Student: The target is 5-hydroxyisourate hydrolase: MGRLTTHVLDTANGCPAAGMQLRLYRHAEALELLISTETNADGRVDQLLLSDDTFVAGRYQLHFDVAAYFRARGHALAEPAFLDVVTLAFGLADEPHYHVPLLVSPWSYSTYRGS

The starting minibinder is: GEFEEIITIKIIEPDGEIISYTVYQLKEGEDTYSYRVTTSRGEEVTFTSSEELEPVDAIEEFFRLLRERQ

Predicted structure:
């Protein structure tokens, strides 16, 4: 039993990062795509990335299309962009809820484990 | 009670400046929480919530409230 959620905050513009594409992978012997989706107006995902019905403890990765998001917002980024696809690799174990946020600008990001 | 520091997050702004966001929480009652969010630029916002927020939510609310002051 468990849930996985995310929340993307655009710290360069001081707003939720709406419309950012992201993918959740399970990392077994190889990466297995589980969900391909995008953030909503609140910088969240409308569906749980993992719900109680789909939760399996293990290794995972979230891939966030950060460069594409900032370019769509009109930022002039270098080619190639410094932060292109931000990848978070993490483990899920026995907690009822894992919240994995991304606070991001074109030049840096932060994450932490929330609940 | 007193505000307790929950987390400090450092982010690089578009101009290359490193900005720290510090989230403080005060639990005032069973379903009443106060948050203070400060930055290394000296910005500060305090607000209340009927539910316990994740730090990222508190920082988002900080941005929203700061924009309303503009």
């Amino acid at each position: 039993m468990g849930r996985l959620t995310t929340h993307v905050l655009d710290t360069a513009n001081g707003c939720p990062a709406a419309g950012m594409q992201l993918r959740l992978y399970r990392h077994a012997e190889a990466l297995e795509l589980l969900i391909s989706t995008e953030t909503n107006a609140d910088g969240r995902v409308d569906q749980l990335l993992l719900s109680d019905d789909t939760f399996v403890a293990g290794r995972y990765q979230l891939h966030f299309d950060v460069a594409a998001y900032f370019r769509a917002r009109g930022h002039a980024l270098a080619e190639p962009a410094f932060l292109d696809v931000v990848t978070l690799a993490f483990g899920l174990a026995d907690e009822p809820h894992y919240h994995v946020p991304l606070l991001v600008s074109p030049w840096s990001y932060s994450t932490y484990r929330g609940s | 009670g007193e505000f307790e520091e929950i987390i400090t997050i450092k982010i690089i702004e578009p101009d290359g400046e490193i900005i720290s966001y510090t989230v403080y929480q005060l639990k005032e009652g069973e379903d009443t929480y106060s948050y203070r969010v400060t930055t290394s630029r000296g910005e500060e916002v305090t607000f209340t919530s009927s539910e316990e927020l994740e730090p990222v939510d508190a920082i988002e609310e900080f941005f929203r409230l700061l924009r309303e002051r503009q």

All structures and binding outcomes here are computed predictions, not measurements.

Which way does affinity move with I to Q at position 11 of the binder?

Tutor: Upward, in the prediction. I11, on the binder's first strand, rests against target T11 and L103. Glutamine keeps touching T11 and adds hydrogen bonds to it and to the L103 backbone, so its amide probably satisfies polar groups that isoleucine cannot. This candidate becomes the template, the design that further substitutions build on.

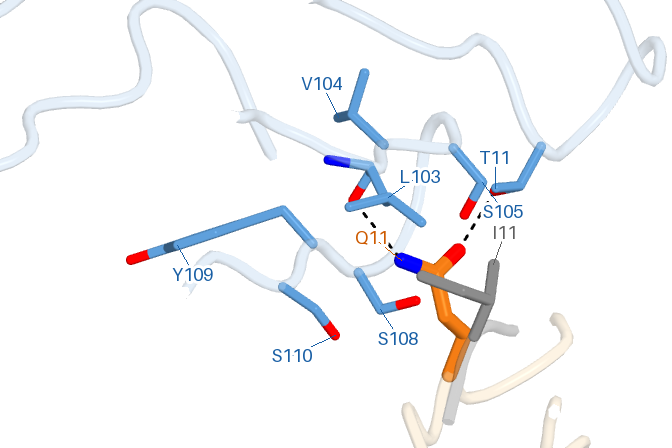
I to Q at position 11, with the old side chain gray, the new one orange, and target residues, including T11 and L103, blue. Throughout, dashed lines are the polar contacts of just the one model drawn; the text goes by what most predictions agree on, which may be fewer bonds.

Student: Does I to Q at position 59, with E to W at 60, hurt binding?

Tutor: Yes, it hurts predicted binding badly. On the binder's helix, I59 touches target L9, while E60 hydrogen-bonds to target H7 and lies against L9 and P16. The candidate has no reliable bound arrangement, so contacts cannot tell us which substitution does the damage.

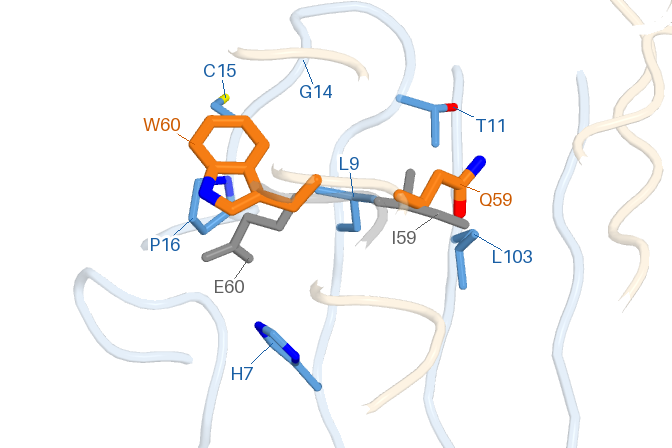
I to Q at position 59 and E to W at 60, near target H7, L9 and P16.

Student: What would you anticipate from Q to E at position 11 and R to K at 67?

Tutor: Essentially no predicted change, so the template stays. E11 still touches target T11 but loses glutamine's hydrogen bonds. On the helix, K67 bonds to the backbone of target N13 and G14, where arginine reaches only G14. A loss and a gain may cancel.

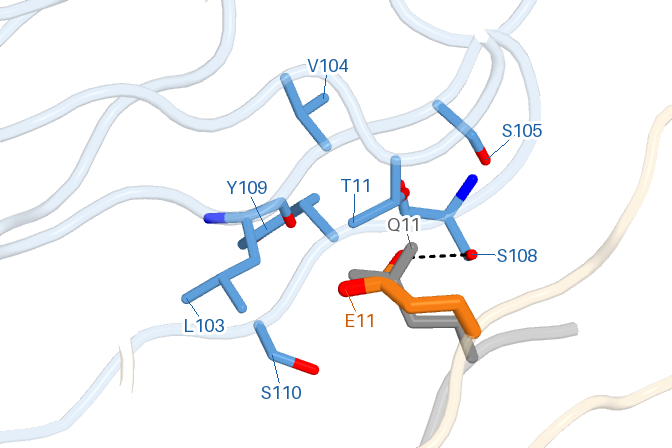
Q to E at position 11, near target T11 and L103.

Student: What consequence does P to V at position 55 have, together with F to I at 63?

Tutor: Modelled binding becomes much weaker. P55 starts the binder's helix against target Y112, and F63 covers target L9, T11 and G14. Proline's rigidity or the ring's broad surface may be missed, but the candidate cannot be placed with confidence.

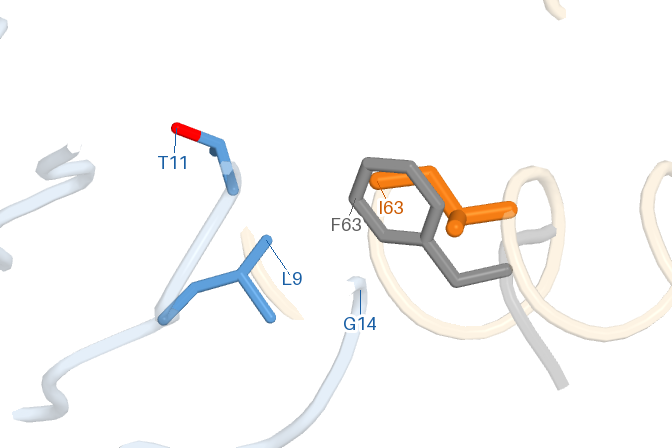
F to I at position 63, near target L9, T11 and G14.

Student: Is I to L at position 9, with F to T at 63, bad news?

Tutor: Yes, very bad news for predicted binding. The binder's I9 reaches from the first strand to target L103 and Y112. Leucine favors strands less, and threonine is much smaller than phenylalanine, but without a dependable structure either explanation is tentative.

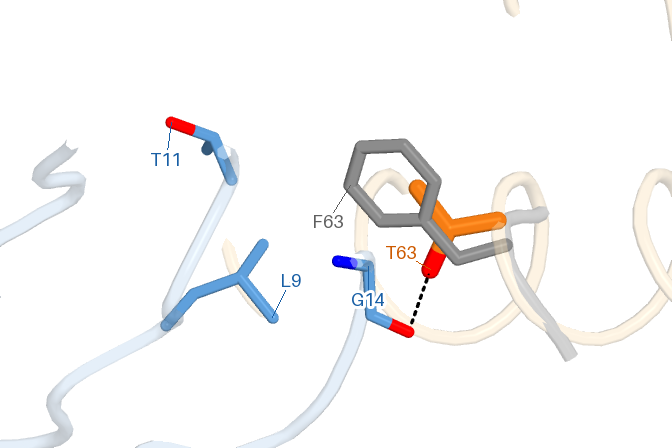
F to T at position 63, near target L9, T11 and G14.

Student: Where does affinity go with Q to W at position 11, I to W at 12, P to I at 14 and D to K at 57?

Tutor: Downward, as computed. W11 loses glutamine's hydrogen bonds, while W12 keeps the backbone bond to target S108 and I14 still meets target W107. D57 hydrogen-bonds to target H7 and forms a salt bridge with R44; lysine only grazes them, plausibly repelled by the arginine. Binder F63 also loses target T11, so no single cause stands out.

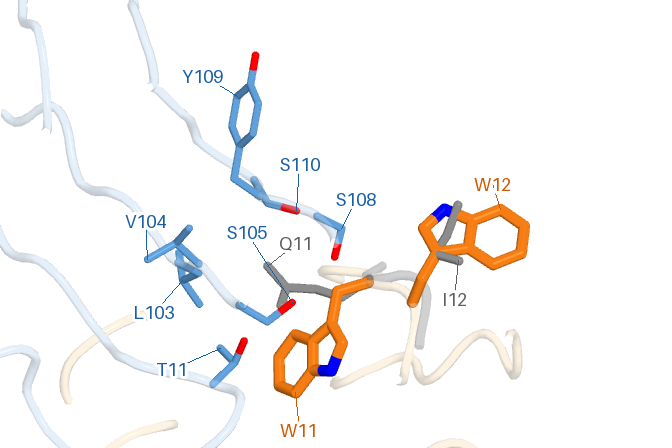
Q to W at position 11 and I to W at 12, near target T11 and S108.

Student: Does Q to H at position 11, with F to N at 63, hurt binding?

Tutor: Yes, severely, in the prediction. No trustworthy complex emerges. Glutamine's hydrogen bonds and the ring's cover over target L9 are both at stake, and their effects cannot be separated.

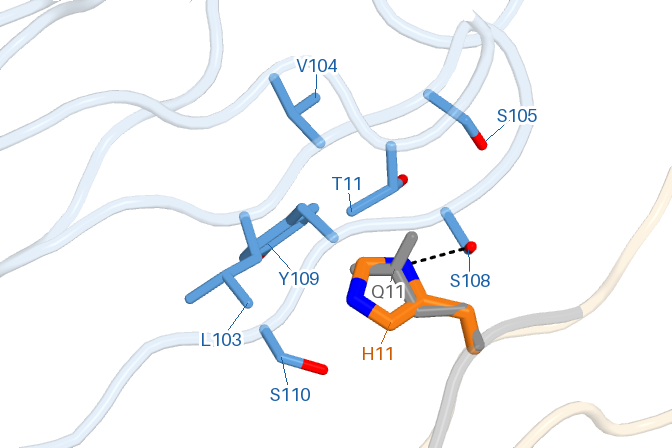
Q to H at position 11, near target T11 and L103.

Student: What would you expect from Q to N at position 11, P to W at 14, E to Y at 54 and E to F at 60?

Tutor: A large predicted decline, with the binder's placement uncertain. Asparagine may be too short for glutamine's bonds, and bulky rings replace residues that meet target W107, H99 and H7, respectively. Any of these could contribute.

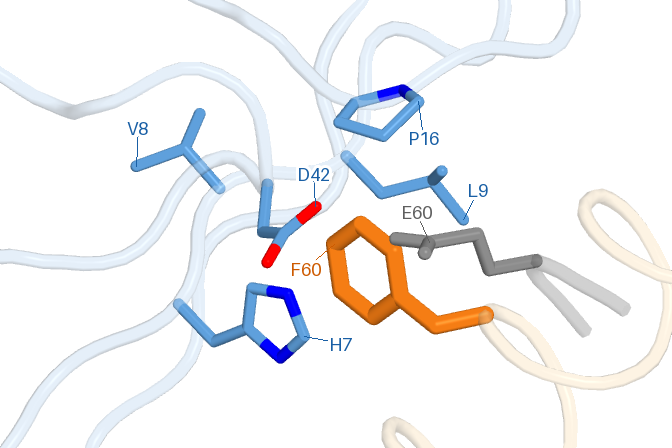
E to F at position 60, near target H7, L9 and P16.

Student: What does E to A at position 68 do to binding?

Tutor: Next to nothing, as modelled. Neither side chain at this helix position makes lasting contact with the target, which probably explains it. The template still carries only the Q11 substitution.

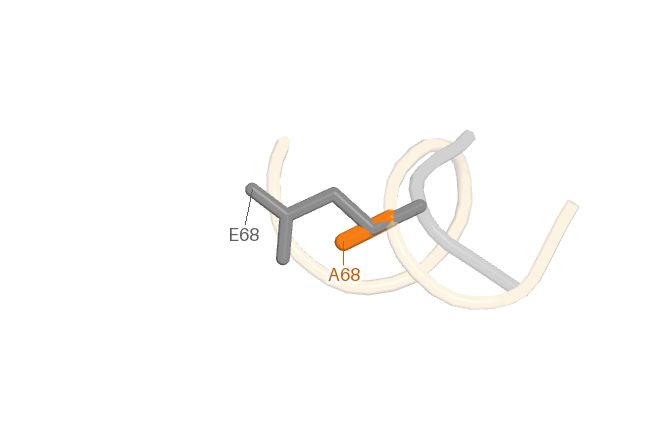
E to A at position 68, with no target residue close enough to draw.

Student: Is A to V at position 58, with R to K at 67, bad news?

Tutor: No, it's good news for predicted binding, and both join the template. K67 again adds a backbone partner in target N13 alongside G14, and binder I9 gains contact with target S110. Position 58 has no steady target contact either way, so valine might act through the binder's own packing. Neither substitution earns sole credit.

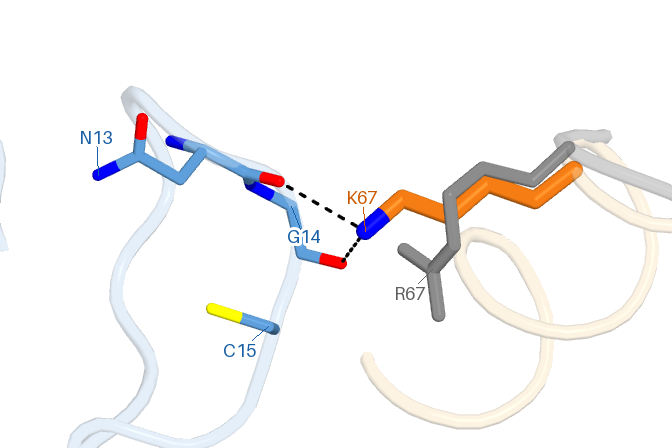
R to K at position 67, near target N13 and G14.

Student: Which direction does affinity take with E to K at position 54?

Tutor: Sharply downward, by prediction. E54, in the loop before the binder's helix, lies against target H99, G114 and S115 and bonds to the S115 backbone. Lysine keeps that bond and H99 but loses the other packing, and binder I9 loses target S110. S115 ends the target chain, and this corner seems to disfavor positive charge.

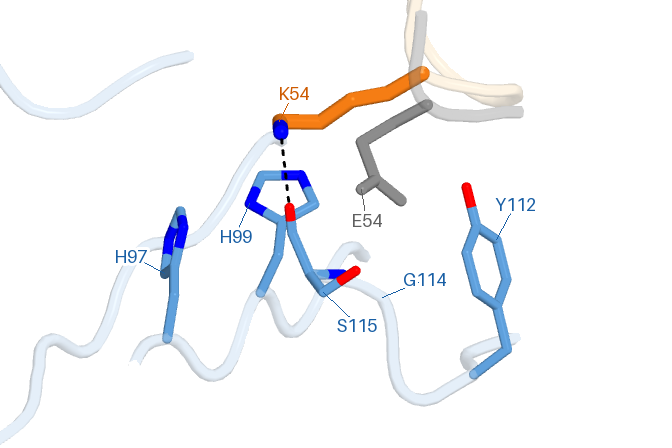
E to K at position 54, near target H99, G114 and S115.

Student: Does E to N at position 54 hurt binding?

Tutor: Yes, it hurts modelled binding. Asparagine retains only target H99; binder Q11 also loses a hydrogen bond to target S110, and binder I12 its packing against target S108. With a neutral residue worse and a positive one far worse, negative charge appears useful here.

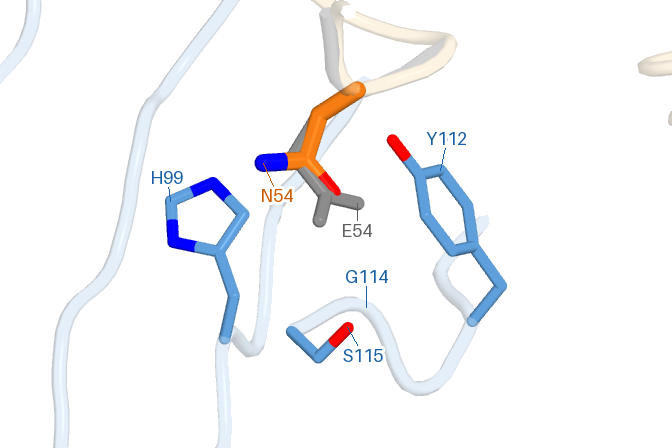
E to N at position 54, near target H99 and S115.

Student: What outcome would you anticipate for K to T at position 67?

Tutor: A predicted decline. Threonine loses the bonds to the backbone of target N13 and G14, probably because it is too short to reach. Binder K10 also loses its backbone bond to target S110.

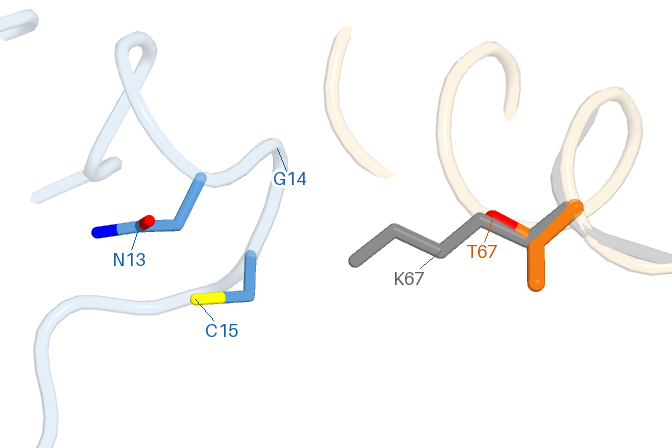
K to T at position 67, near target N13 and G14.

Student: What follows from I to K at position 7 and K to E at 67?

Tutor: Computed binding becomes weaker. On the first strand, K7 touches target Y112 as isoleucine does. E67 lets go of target N13 and G14, as expected of a side chain that cannot donate hydrogen bonds to backbone carbonyls. Binder E54 also loses packing against target S115. Either substitution may contribute.

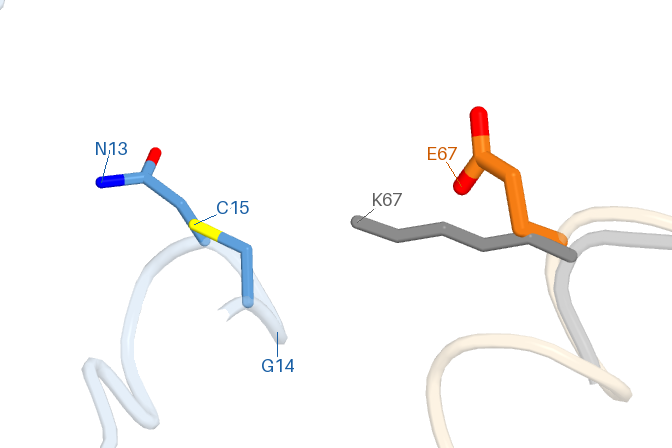
K to E at position 67, near target N13 and G14.

Student: Is E to D at position 54, with D to E at 57, bad news?

Tutor: No, the prediction is good news, and both enter the template. The shorter D54 keeps target H99 and the S115 backbone bond, trading packing at G114 and S115 for contact and a hydrogen bond with Y112. E57 keeps the salt bridge to target R44 but drops the H7 bond. Binder K10 and Q11 lose bonds to target S110, so the gain may reflect better placement of the same charges.

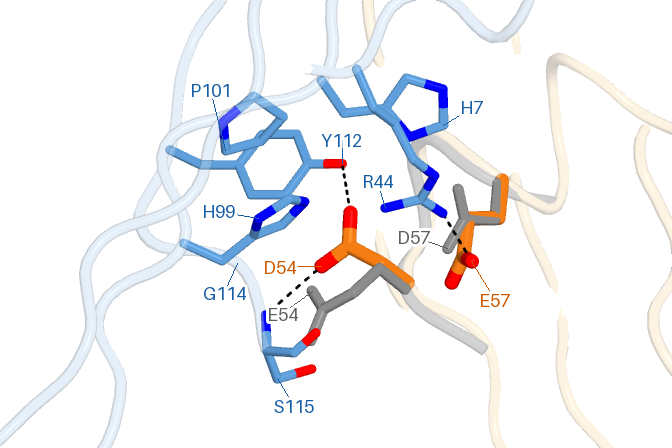
E to D at position 54 and D to E at 57, near target R44, H99 and Y112.

Student: How does affinity move with K to R at position 10, D to E at 54, E to I at 57 and K to R at 67?

Tutor: Far downward, as modelled. I57 touches target R44 without a salt bridge, E54 returns to its earlier contacts and gives up target Y112, and R67 loses target N13. The binder's R10 backbone and Q11 gain bonds to target S110, apparently too little to compensate. The lost charge pair is a plausible cause, though not isolated.

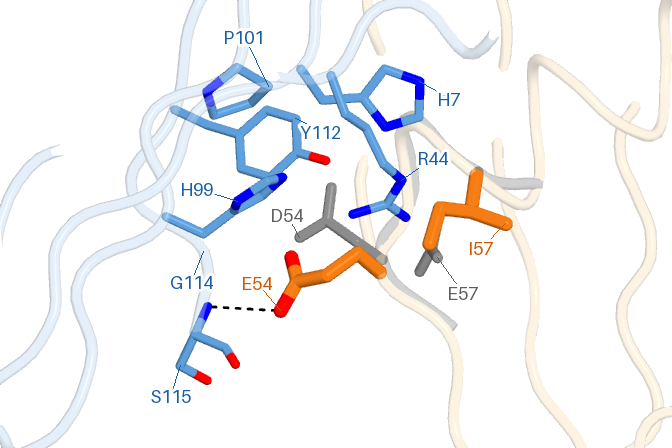
D to E at position 54 and E to I at 57, near target R44 and Y112.

Student: Does I to L at position 9, with E to M at 60, hurt binding?

Tutor: Yes, predicted binding suffers greatly. Leucine keeps isoleucine's contacts with target L103 and Y112. Methionine lies against target H7, L9 and P16 but lacks glutamate's hydrogen bond to H7, suggesting that filling the space may not suffice. Binder F63 also loses target T11, although binder K10 regains its bond to target S110.

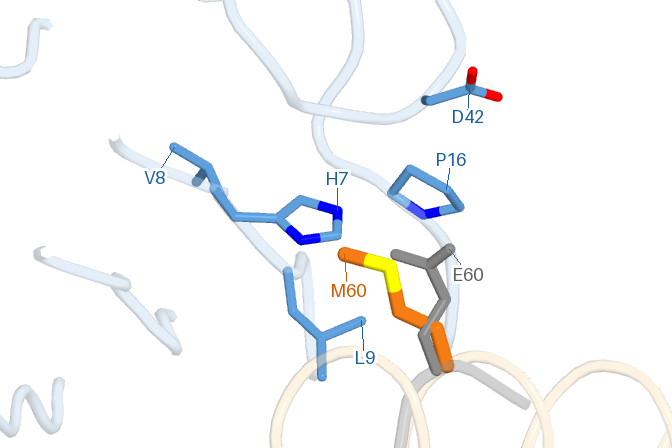
E to M at position 60, near target H7, L9 and P16.

Student: What would you expect from E to M at position 13, I to L at 18, S to A at 20 and Y to F at 21?

Tutor: A predicted improvement, and the template takes all four. M13 only brushes target T11 and W107, much as glutamate brushes W107. The others, on the second strand, make no lasting target contact, and Y21's faint touch on target T11 disappears. Binder Q11 gains bonds to target T11 and S110 and packing against L103 while losing a bond to S108; binder P14 leaves target W107. The benefit may be indirect, as the substituted residues' contacts do not explain it.

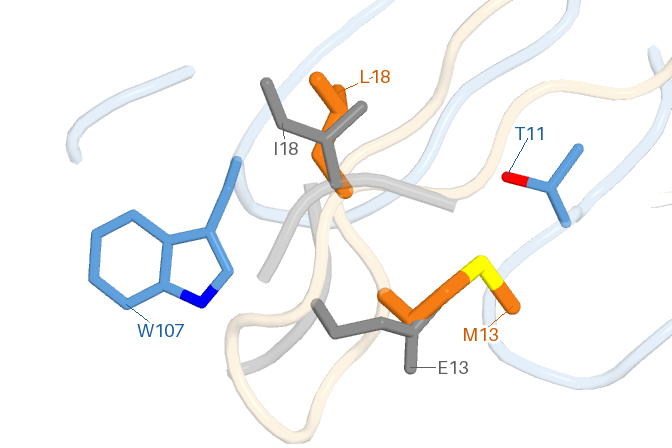
E to M at position 13 and I to L at 18, with target T11 and W107.

Student: What consequence does I to M at position 9 have, with F to Q at 63?

Tutor: Predicted binding becomes weaker. M9 keeps target L103 and Y112, and binder I59 gains target L103. Q63 touches target G14 and bonds to the T11 backbone but gives up the ring's packing against L9 and T11. The new bond may not repay that lost hydrophobic cover.

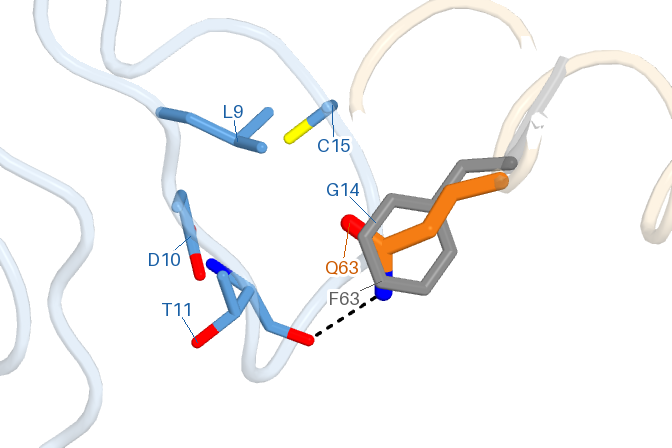
F to Q at position 63, near target L9, T11 and G14.

Student: Which design is best overall?

Tutor: The current template, predicted to bind far better than the start. It carries Q11, M13, L18, A20, F21, D54, E57, V58 and K67: GEFEEIITIKQIMPDGELIAFTVYQLKEGEDTYSYRVTTSRGEEVTFTSSEELDPVEVIEEFFRLLKERQ

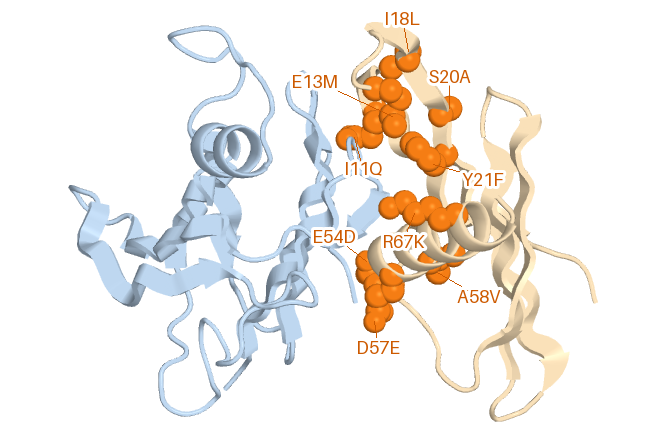
The final complex, with the target pale blue, the binder pale orange, and side chains that differ from the start as orange spheres.

Student: What does this target want from a binder?

Tutor: The predictions favor a strand whose backbone, at positions 10 and 12, bonds to target S105, S108 and S110. Glutamine at 11 adds polar bonds, while isoleucines at 7 and 9 cover the patch formed by target L103 and Y112.

On the helix, they favor nonpolar P55, V56, I59 and F63 across the surface from target Y112 to L9, and lysine at 67 reaching the backbone of target N13 and G14. They also favor acidic side chains: aspartate at 54 by target Y112 and S115, glutamate at 57 facing target R44, and glutamate at 60 bonding to target H7.

They argue most directly against lysine or asparagine at 54 and threonine at 67. Every candidate that replaces F63 or E60, or removes the acid at 57, also fares worse in the predictions, though always alongside other substitutions.